# Shaping a nanobody against a Bacteroides T9SS sorting domain

A leucine on a loop beside a run of β-strands is the landmark of this site on a T9SS type A sorting domain-containing protein from Bacteroides. The binder is a 122-residue nanobody, numbered sequentially rather than by an antibody scheme. Every structure and binding effect here is predicted by computation, not measured.

Target: MYLSPNPTKGYCCIEGTDSEKIRDVKIFNLSGKIEREFFSNKFDISNMEKGIYLVQVSTENTRCSLKLVKE

Starting nanobody: QVQLQESGGGLVQAGGSLRLSCAASGSTISNDILGWYRQAPGKEREFVATIDDGGYTDYADSVKGRFTISRDNAKNTVYLQMNSLKPEDTAVYYCAVIRLFSGRGIPFKYYWGQGTQVTVSS

Predicted structure:
Amino acid sequence: MYLSPNPTKGYCCIEGTDSEKIRDVKIFNLSGKIEREFFSNKFDISNMEKGIYLVQVSTENTRCSLKLVKE
Amino acid sequence: QVQLQESGGGLVQAGGSLRLSCAASGSTISNDILGWYRQAPGKEREFVATIDDGGYTDYADSVKGRFTISRDNAKNTVYLQMNSLKPEDTAVYYCAVIRLFSGRGIPFKYYWGQGTQVTVSS
């Protein structure tokens, strides 16, 4: 499971899920606060500040953390 | 798990420099996001700088151009070079390790050091 593009200017897609349904996608800043929540494998964070974010992806069977760089 | 020990804090005159170090023990940190945060009296802990496992850095606007974060994975250590120090940089500085997990359970966890005092006199 990985994010593409990464770094991103806004648009991002979760890849390599092997057709598992995405239940939610939570974007955390590095202070641990949730900035955004999505319910799809595709999302756009164009209006977020530049920086490093933590992305929690929940599927029906798993939870994964991914790093996302916003430029 | 991981234990963090900061060093290098102290008293310095405005315009001076300090280098903070944070040594990790208990596990390797080479795959983690590493960071420095600071807390002045009466204020919330604030972000200063981070460096990820690939070497990407991010800085608070107030420190850009003056502070440099770096890592030495062979020494299991993260550094903060602080140049052109100002009285408003006075704070307790905390080292942080942000560890990501996959699979069931906790998706990520913060590990914190005890803090080191930096005092900048005018």

That leucine, the target's Leu30, begins among the binder's Tyr37, Thr50, Ile98 and Tyr110. Nearby, target Lys67 forms salt bridges with Asp52 and Asp53 of CDR2, while CDR3 follows the target strand from Arg63 to Leu66. Each candidate is made from, and compared with, the best design so far, called the reference.

## 1. G54D and P107G

With G54D and P107G, predicted binding improves. Binder Gly54 has no lasting contact, whereas Asp54 adds a CDR2 salt bridge to target Lys67. In CDR3, Gly107 gives up the proline's packing against target Gln56 but keeps the backbone hydrogen bond to Ser65. The added charge pair is an attractive explanation, though neither substitution is tested alone. This candidate becomes the reference.

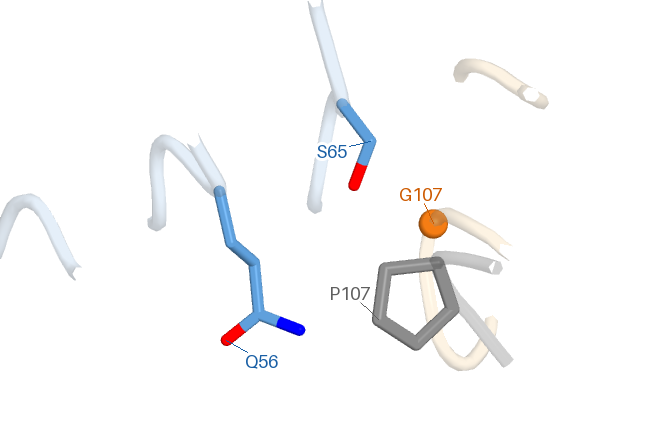
P107G beside target Gln56 and Ser65, with the old side chain in gray, the new in orange and target residues in blue. Here and below, any dashes link polar atoms that lie close in one sampled model; a bond that most other predictions lack is treated as absent in the text.

## 2. F101G

For F101G, computed binding is steady. This CDR3 residue hydrogen-bonds to target Ser65 backbone to backbone, which glycine does equally well, so the ring appears dispensable. The reference keeps Phe101.

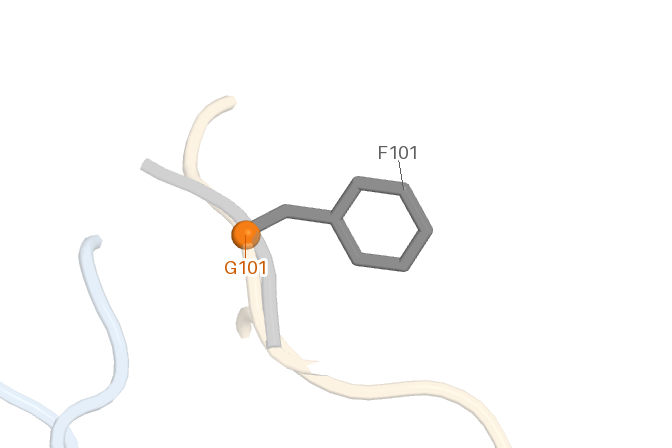
F101G, with no target residue near enough to be drawn.

## 3. S102D

Probably, S102D leaves the binder holding the target about as tightly. Ser102 in CDR3 rests against target Cys64, while aspartate only grazes Arg63, Cys64 and Ser65, forming no salt bridge with the arginine. Binder Phe101 also loses its backbone bond to Ser65, at no evident cost. The reference stands.

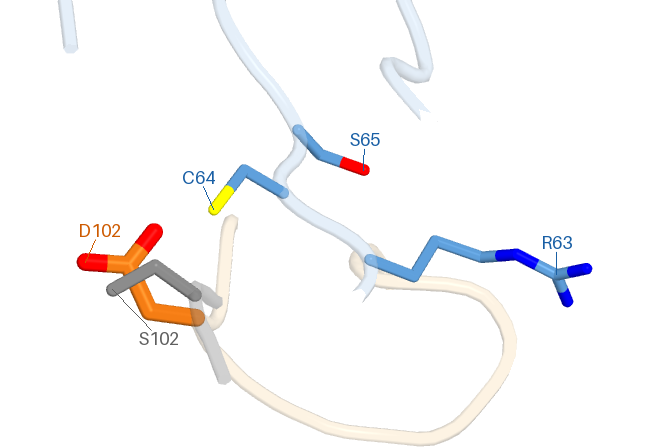
S102D near target Arg63, Cys64 and Ser65.

## 4. T50S

With T50S, predicted binding improves greatly. Thr50 in CDR2 lies against target Leu30; serine, a methyl group smaller, merely brushes Leu30 and Ile52. The binder's framework Phe47 now reaches Leu30, although its Leu100 leaves target Leu54. My inference is that the methyl crowds the leucine, and removing it lets Leu30 settle against the aromatic ring. Ser50 joins the reference.

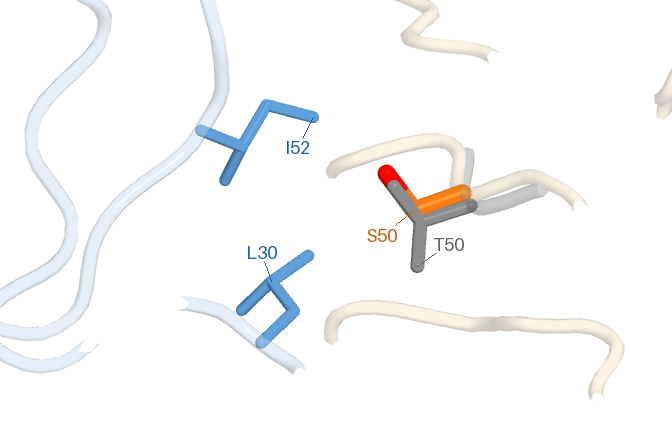
T50S beside target Leu30 and Ile52.

## 5. R104D and F108M

For R104D with F108M, modelled binding is lower. CDR3 position 104 hardly reaches the target's Asn61 loop with either charge. Met108 meets the same target residues as Phe108, namely Phe28, Leu54 and Ser65, so the contacts do not explain the loss. A flexible chain may suit this largely hydrophobic patch less than a ring, but the charge reversal could also matter. Neither is kept.

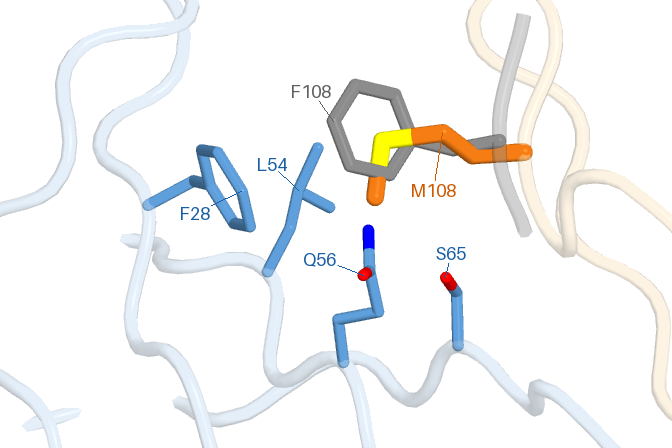
F108M among target Phe28, Leu54, Gln56 and Ser65.

## 6. D53Q

D53Q probably leaves binding about as tight as before. The CDR2 salt bridge from Asp53 to target Lys67 dwindles to a glancing contact with glutamine. The binder's Asp52 and Asp54 still pair with that lysine, which may make this charge redundant. The reference retains Asp53.

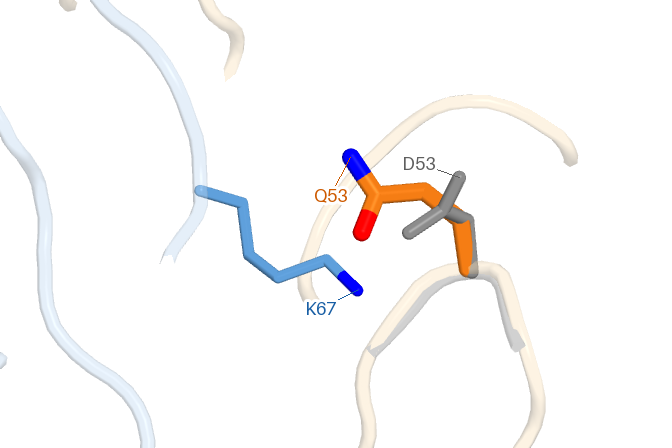
D53Q next to target Lys67.

## 7. Y110D

With Y110D, predicted binding weakens sharply. Tyr110 in CDR3 hydrogen-bonds to the backbone of target Leu30, whereas aspartate makes no lasting contact. Binder Phe108 also parts from target Phe28, and Ser102 from Cys64. A short, charged side chain is presumably a poor replacement for a ring beside the leucine, and Tyr110 stays.

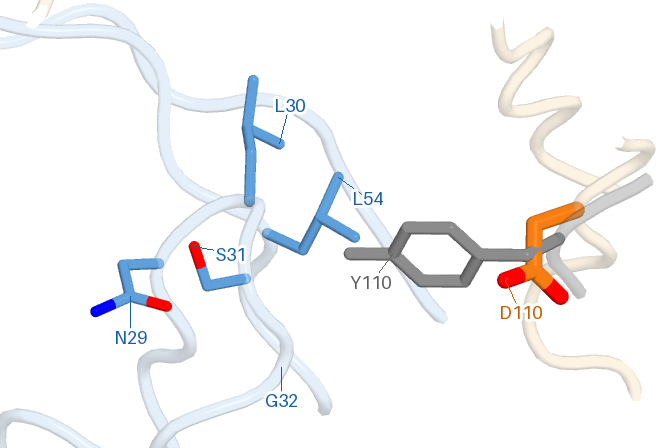
Y110D by the target's Asn29–Gly32 loop and Leu54.

## 8. Y56V

For Y56V, computed binding is essentially unchanged. Tyr56 in CDR2 leans on target Val69; valine keeps that contact and adds target Ile52. A smaller hydrophobic group seems to serve here, without any advantage, and the reference keeps its tyrosine.

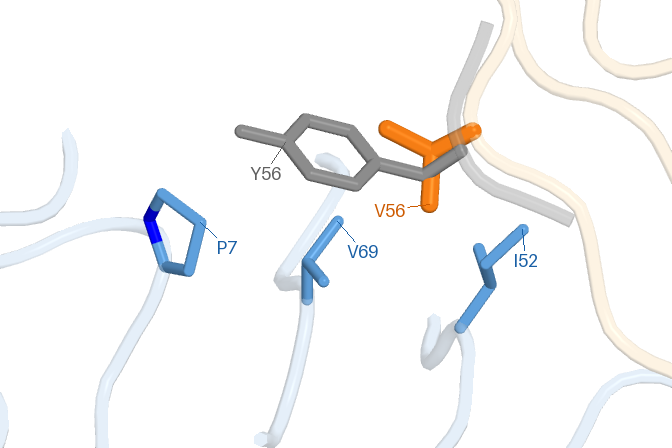
Y56V near target Pro7, Ile52 and Val69.

## 9. S50T and I106D

Together, S50T and I106D probably leave the binder holding less tightly. Thr50 returns to target Leu30 and binder Phe47 loses it, reversing the earlier rearrangement. In CDR3, Asp106 keeps isoleucine's backbone bond to target Gln56, adding one to Ser65 and a salt bridge with Arg63. Given candidate 4, the restored methyl is the likely culprit, and the new polar contacts do not make up the loss. Both are dropped.

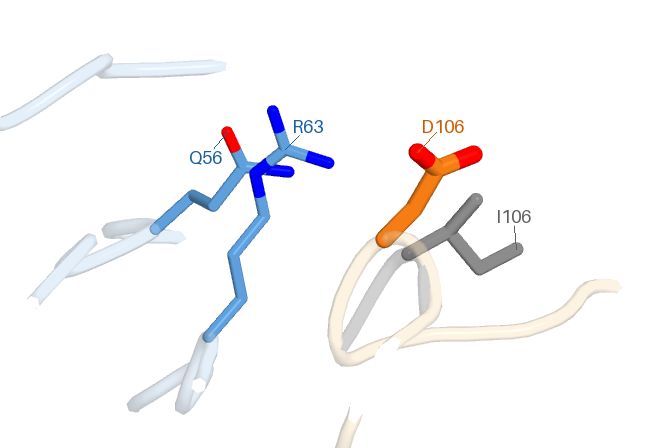
I106D beside target Gln56 and Arg63.

## 10. D52K and S102W

With D52K and S102W, predicted binding falls steeply. In the reference, Asp52 lies against target Ile52 and pairs with Lys67, and Ser102 touches target Cys64. The candidate has no reliable modelled arrangement, so its contacts cannot be read. Lysine facing lysine could repel, and tryptophan may be too bulky, but the effects cannot be separated. The reference stands.

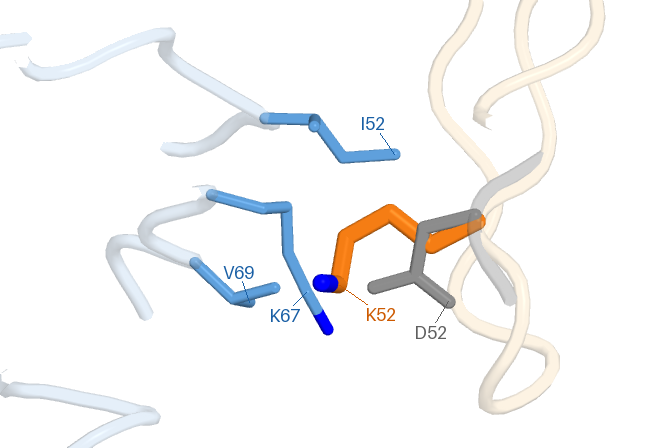
D52K laid onto the earlier design's pose, with target Ile52, Lys67 and Val69.

## 11. D53N and F108L

For D53N with F108L, computed binding is lower. Asn53 trades the salt bridge to target Lys67 for a hydrogen bond. Leu108 still touches target Ser65 but loses the ring's contacts with Phe28 and Leu54, and binder Phe101 loses its backbone bond. Since glutamine is tolerated at 53, I suspect the missing ring. Neither is carried forward.

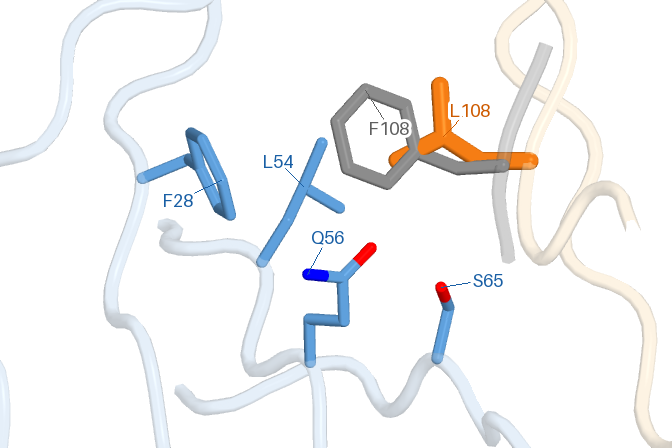
F108L among target Phe28, Leu54, Gln56 and Ser65.

## 12. Y110V

Y110V probably leaves the binder holding far less tightly. Valine loses the tyrosine's hydrogen bond to target Leu30 and finds no stable partner, while binder Phe108 slips off target Ser65. Because a small hydrophobic residue fares poorly too, charge alone seems unlikely to explain the aspartate result. Tyr110 remains.

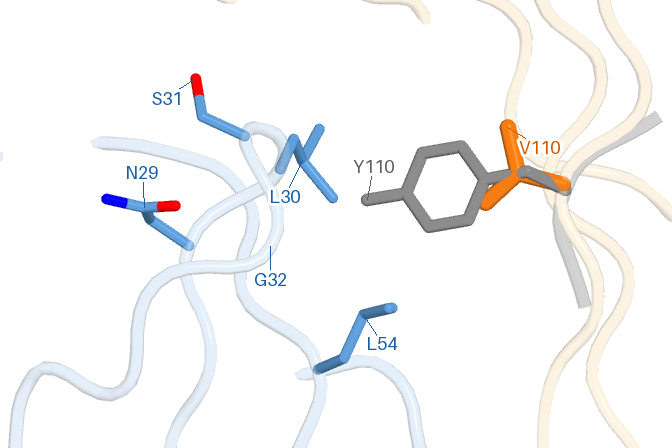
Y110V by the target's Asn29–Gly32 loop and Leu54.

## 13. D52M and G105E

With D52M and G105E, modelled binding weakens. Met52 touches target Ile52, Lys67 and Val69 but cannot form aspartate's salt bridge, and the binder's Asp54 loses its bridge too. In CDR3, Glu105 keeps glycine's backbone bond to target Arg63, while Phe101 and Phe108 lose hold of target Ser65. Methionine may disturb the lysine's surroundings, or glutamate may strain the loop. Neither is kept.

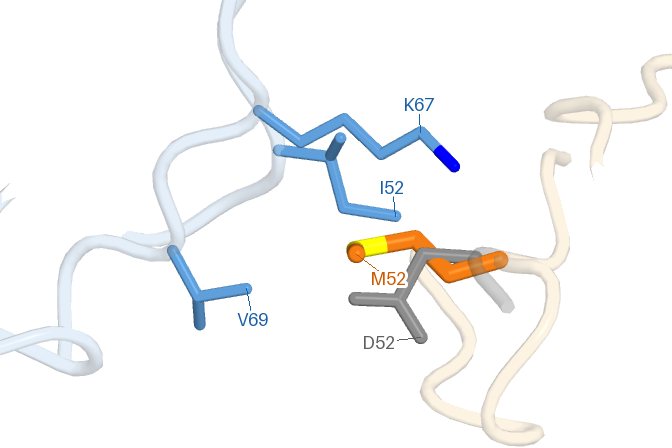
D52M beside target Ile52, Lys67 and Val69.

## 14. D52W and F101I

For D52W with F101I, predicted binding is much lower. No dependable complex emerges, so the fate of Asp52's salt bridge and Phe101's backbone bond is not seen directly. Tryptophan plausibly overfills the space by target Lys67. Position 101 tolerates glycine, but that does not clear a β-branched isoleucine. The reference is unchanged.

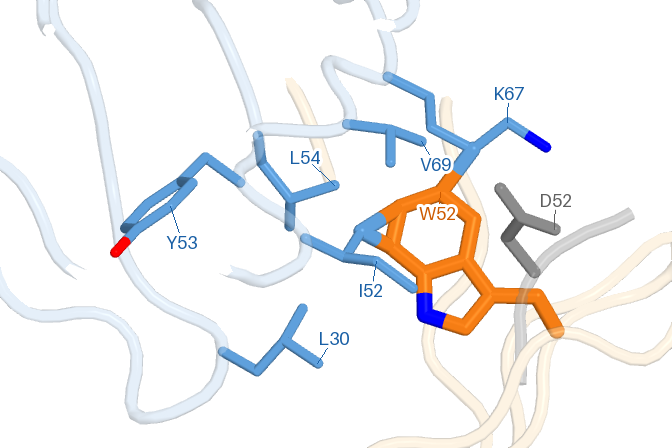
D52W with target Leu30, Ile52, Tyr53, Leu54, Lys67 and Val69.

## 15. S102N and Y110F

S102N and Y110F probably leave the binder holding just about as tightly. Asn102 touches target Cys64 as serine does. Phe110 cannot make the hydroxyl's hydrogen bond to target Leu30, but its ring lies against that residue instead. Alongside the aspartate and valine results, this suggests that the ring matters more than the hydroxyl. The reference stays.

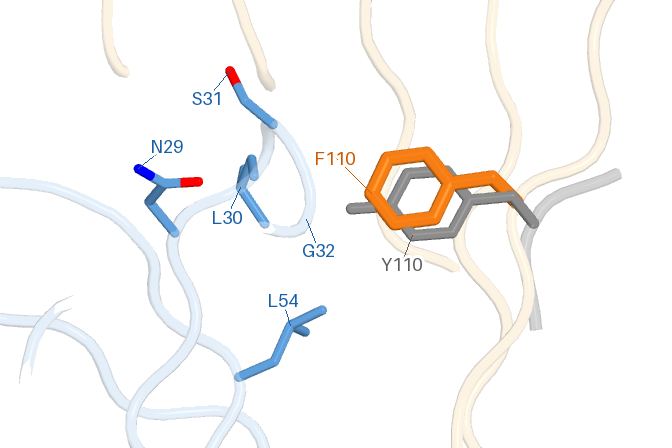
Y110F by the target's Asn29–Gly32 loop and Leu54.

## 16. D52S and I106P

With D52S and I106P, predicted binding improves. Ser52 still touches target Lys67, giving up the salt bridge and the contact with target Ile52, while the binder's Asp53 and Asp54 remain paired with the lysine. Pro106 preserves the backbone bond to target Gln56. No new contact at either position explains the gain: serine may ease crowding among the acids, or proline may stiffen CDR3 usefully. Both enter the reference.

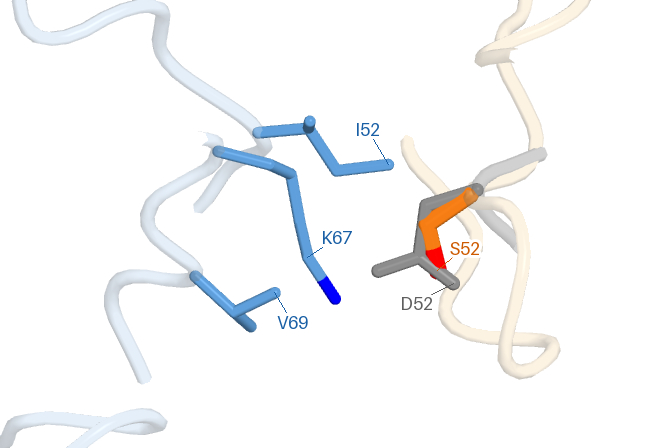
D52S beside target Ile52, Lys67 and Val69.

## The resulting design

Candidate 16 is the best overall, carrying T50S, D52S, G54D, I106P and P107G. It is predicted to bind far better than the starting nanobody, with a confidently modelled interface.

Final nanobody: QVQLQESGGGLVQAGGSLRLSCAASGSTISNDILGWYRQAPGKEREFVASISDDGYTDYADSVKGRFTISRDNAKNTVYLQMNSLKPEDTAVYYCAVIRLFSGRGPGFKYYWGQGTQVTVSS

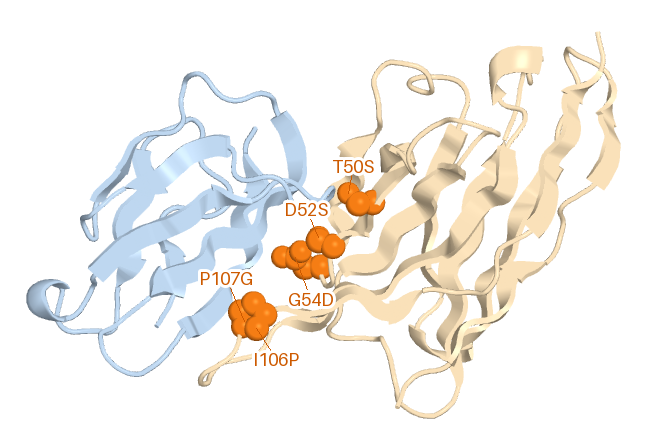
The final complex, with the target in pale blue, the binder in pale orange and side chains that differ from the start as orange spheres.

## What this target wants

Around target Leu30, the predictions favor a roomy, largely aromatic pocket built from the binder's Tyr37, Phe47, Ile98 and Tyr110. Position 50 does much better as serine than threonine. Position 110 appears to need a ring, tyrosine or phenylalanine, and loses heavily with aspartate or valine. Over target Phe28 and Leu54, phenylalanine is the safest choice at binder position 108, though its replacements are tested only alongside other changes.

At target Lys67, the predictions favor nearby acid, supplied by Asp53 and Asp54, although the charge at 53 can be spared while 52 and 54 are acidic. Position 52 seems best kept small: candidates carrying lysine, methionine or tryptophan there all fare worse, each with a second substitution.

Along the target's Arg63–Ser65 strand and at Gln56, CDR3 holds on largely through backbone hydrogen bonds from positions 101, 103, 106 and 107. Side chains at 101 and 102 have some latitude, as does 56 in CDR2. Overall, the predictions favor keeping the rings at 108 and 110 and avoiding bulk at 50 and 52, rather than simply adding contacts.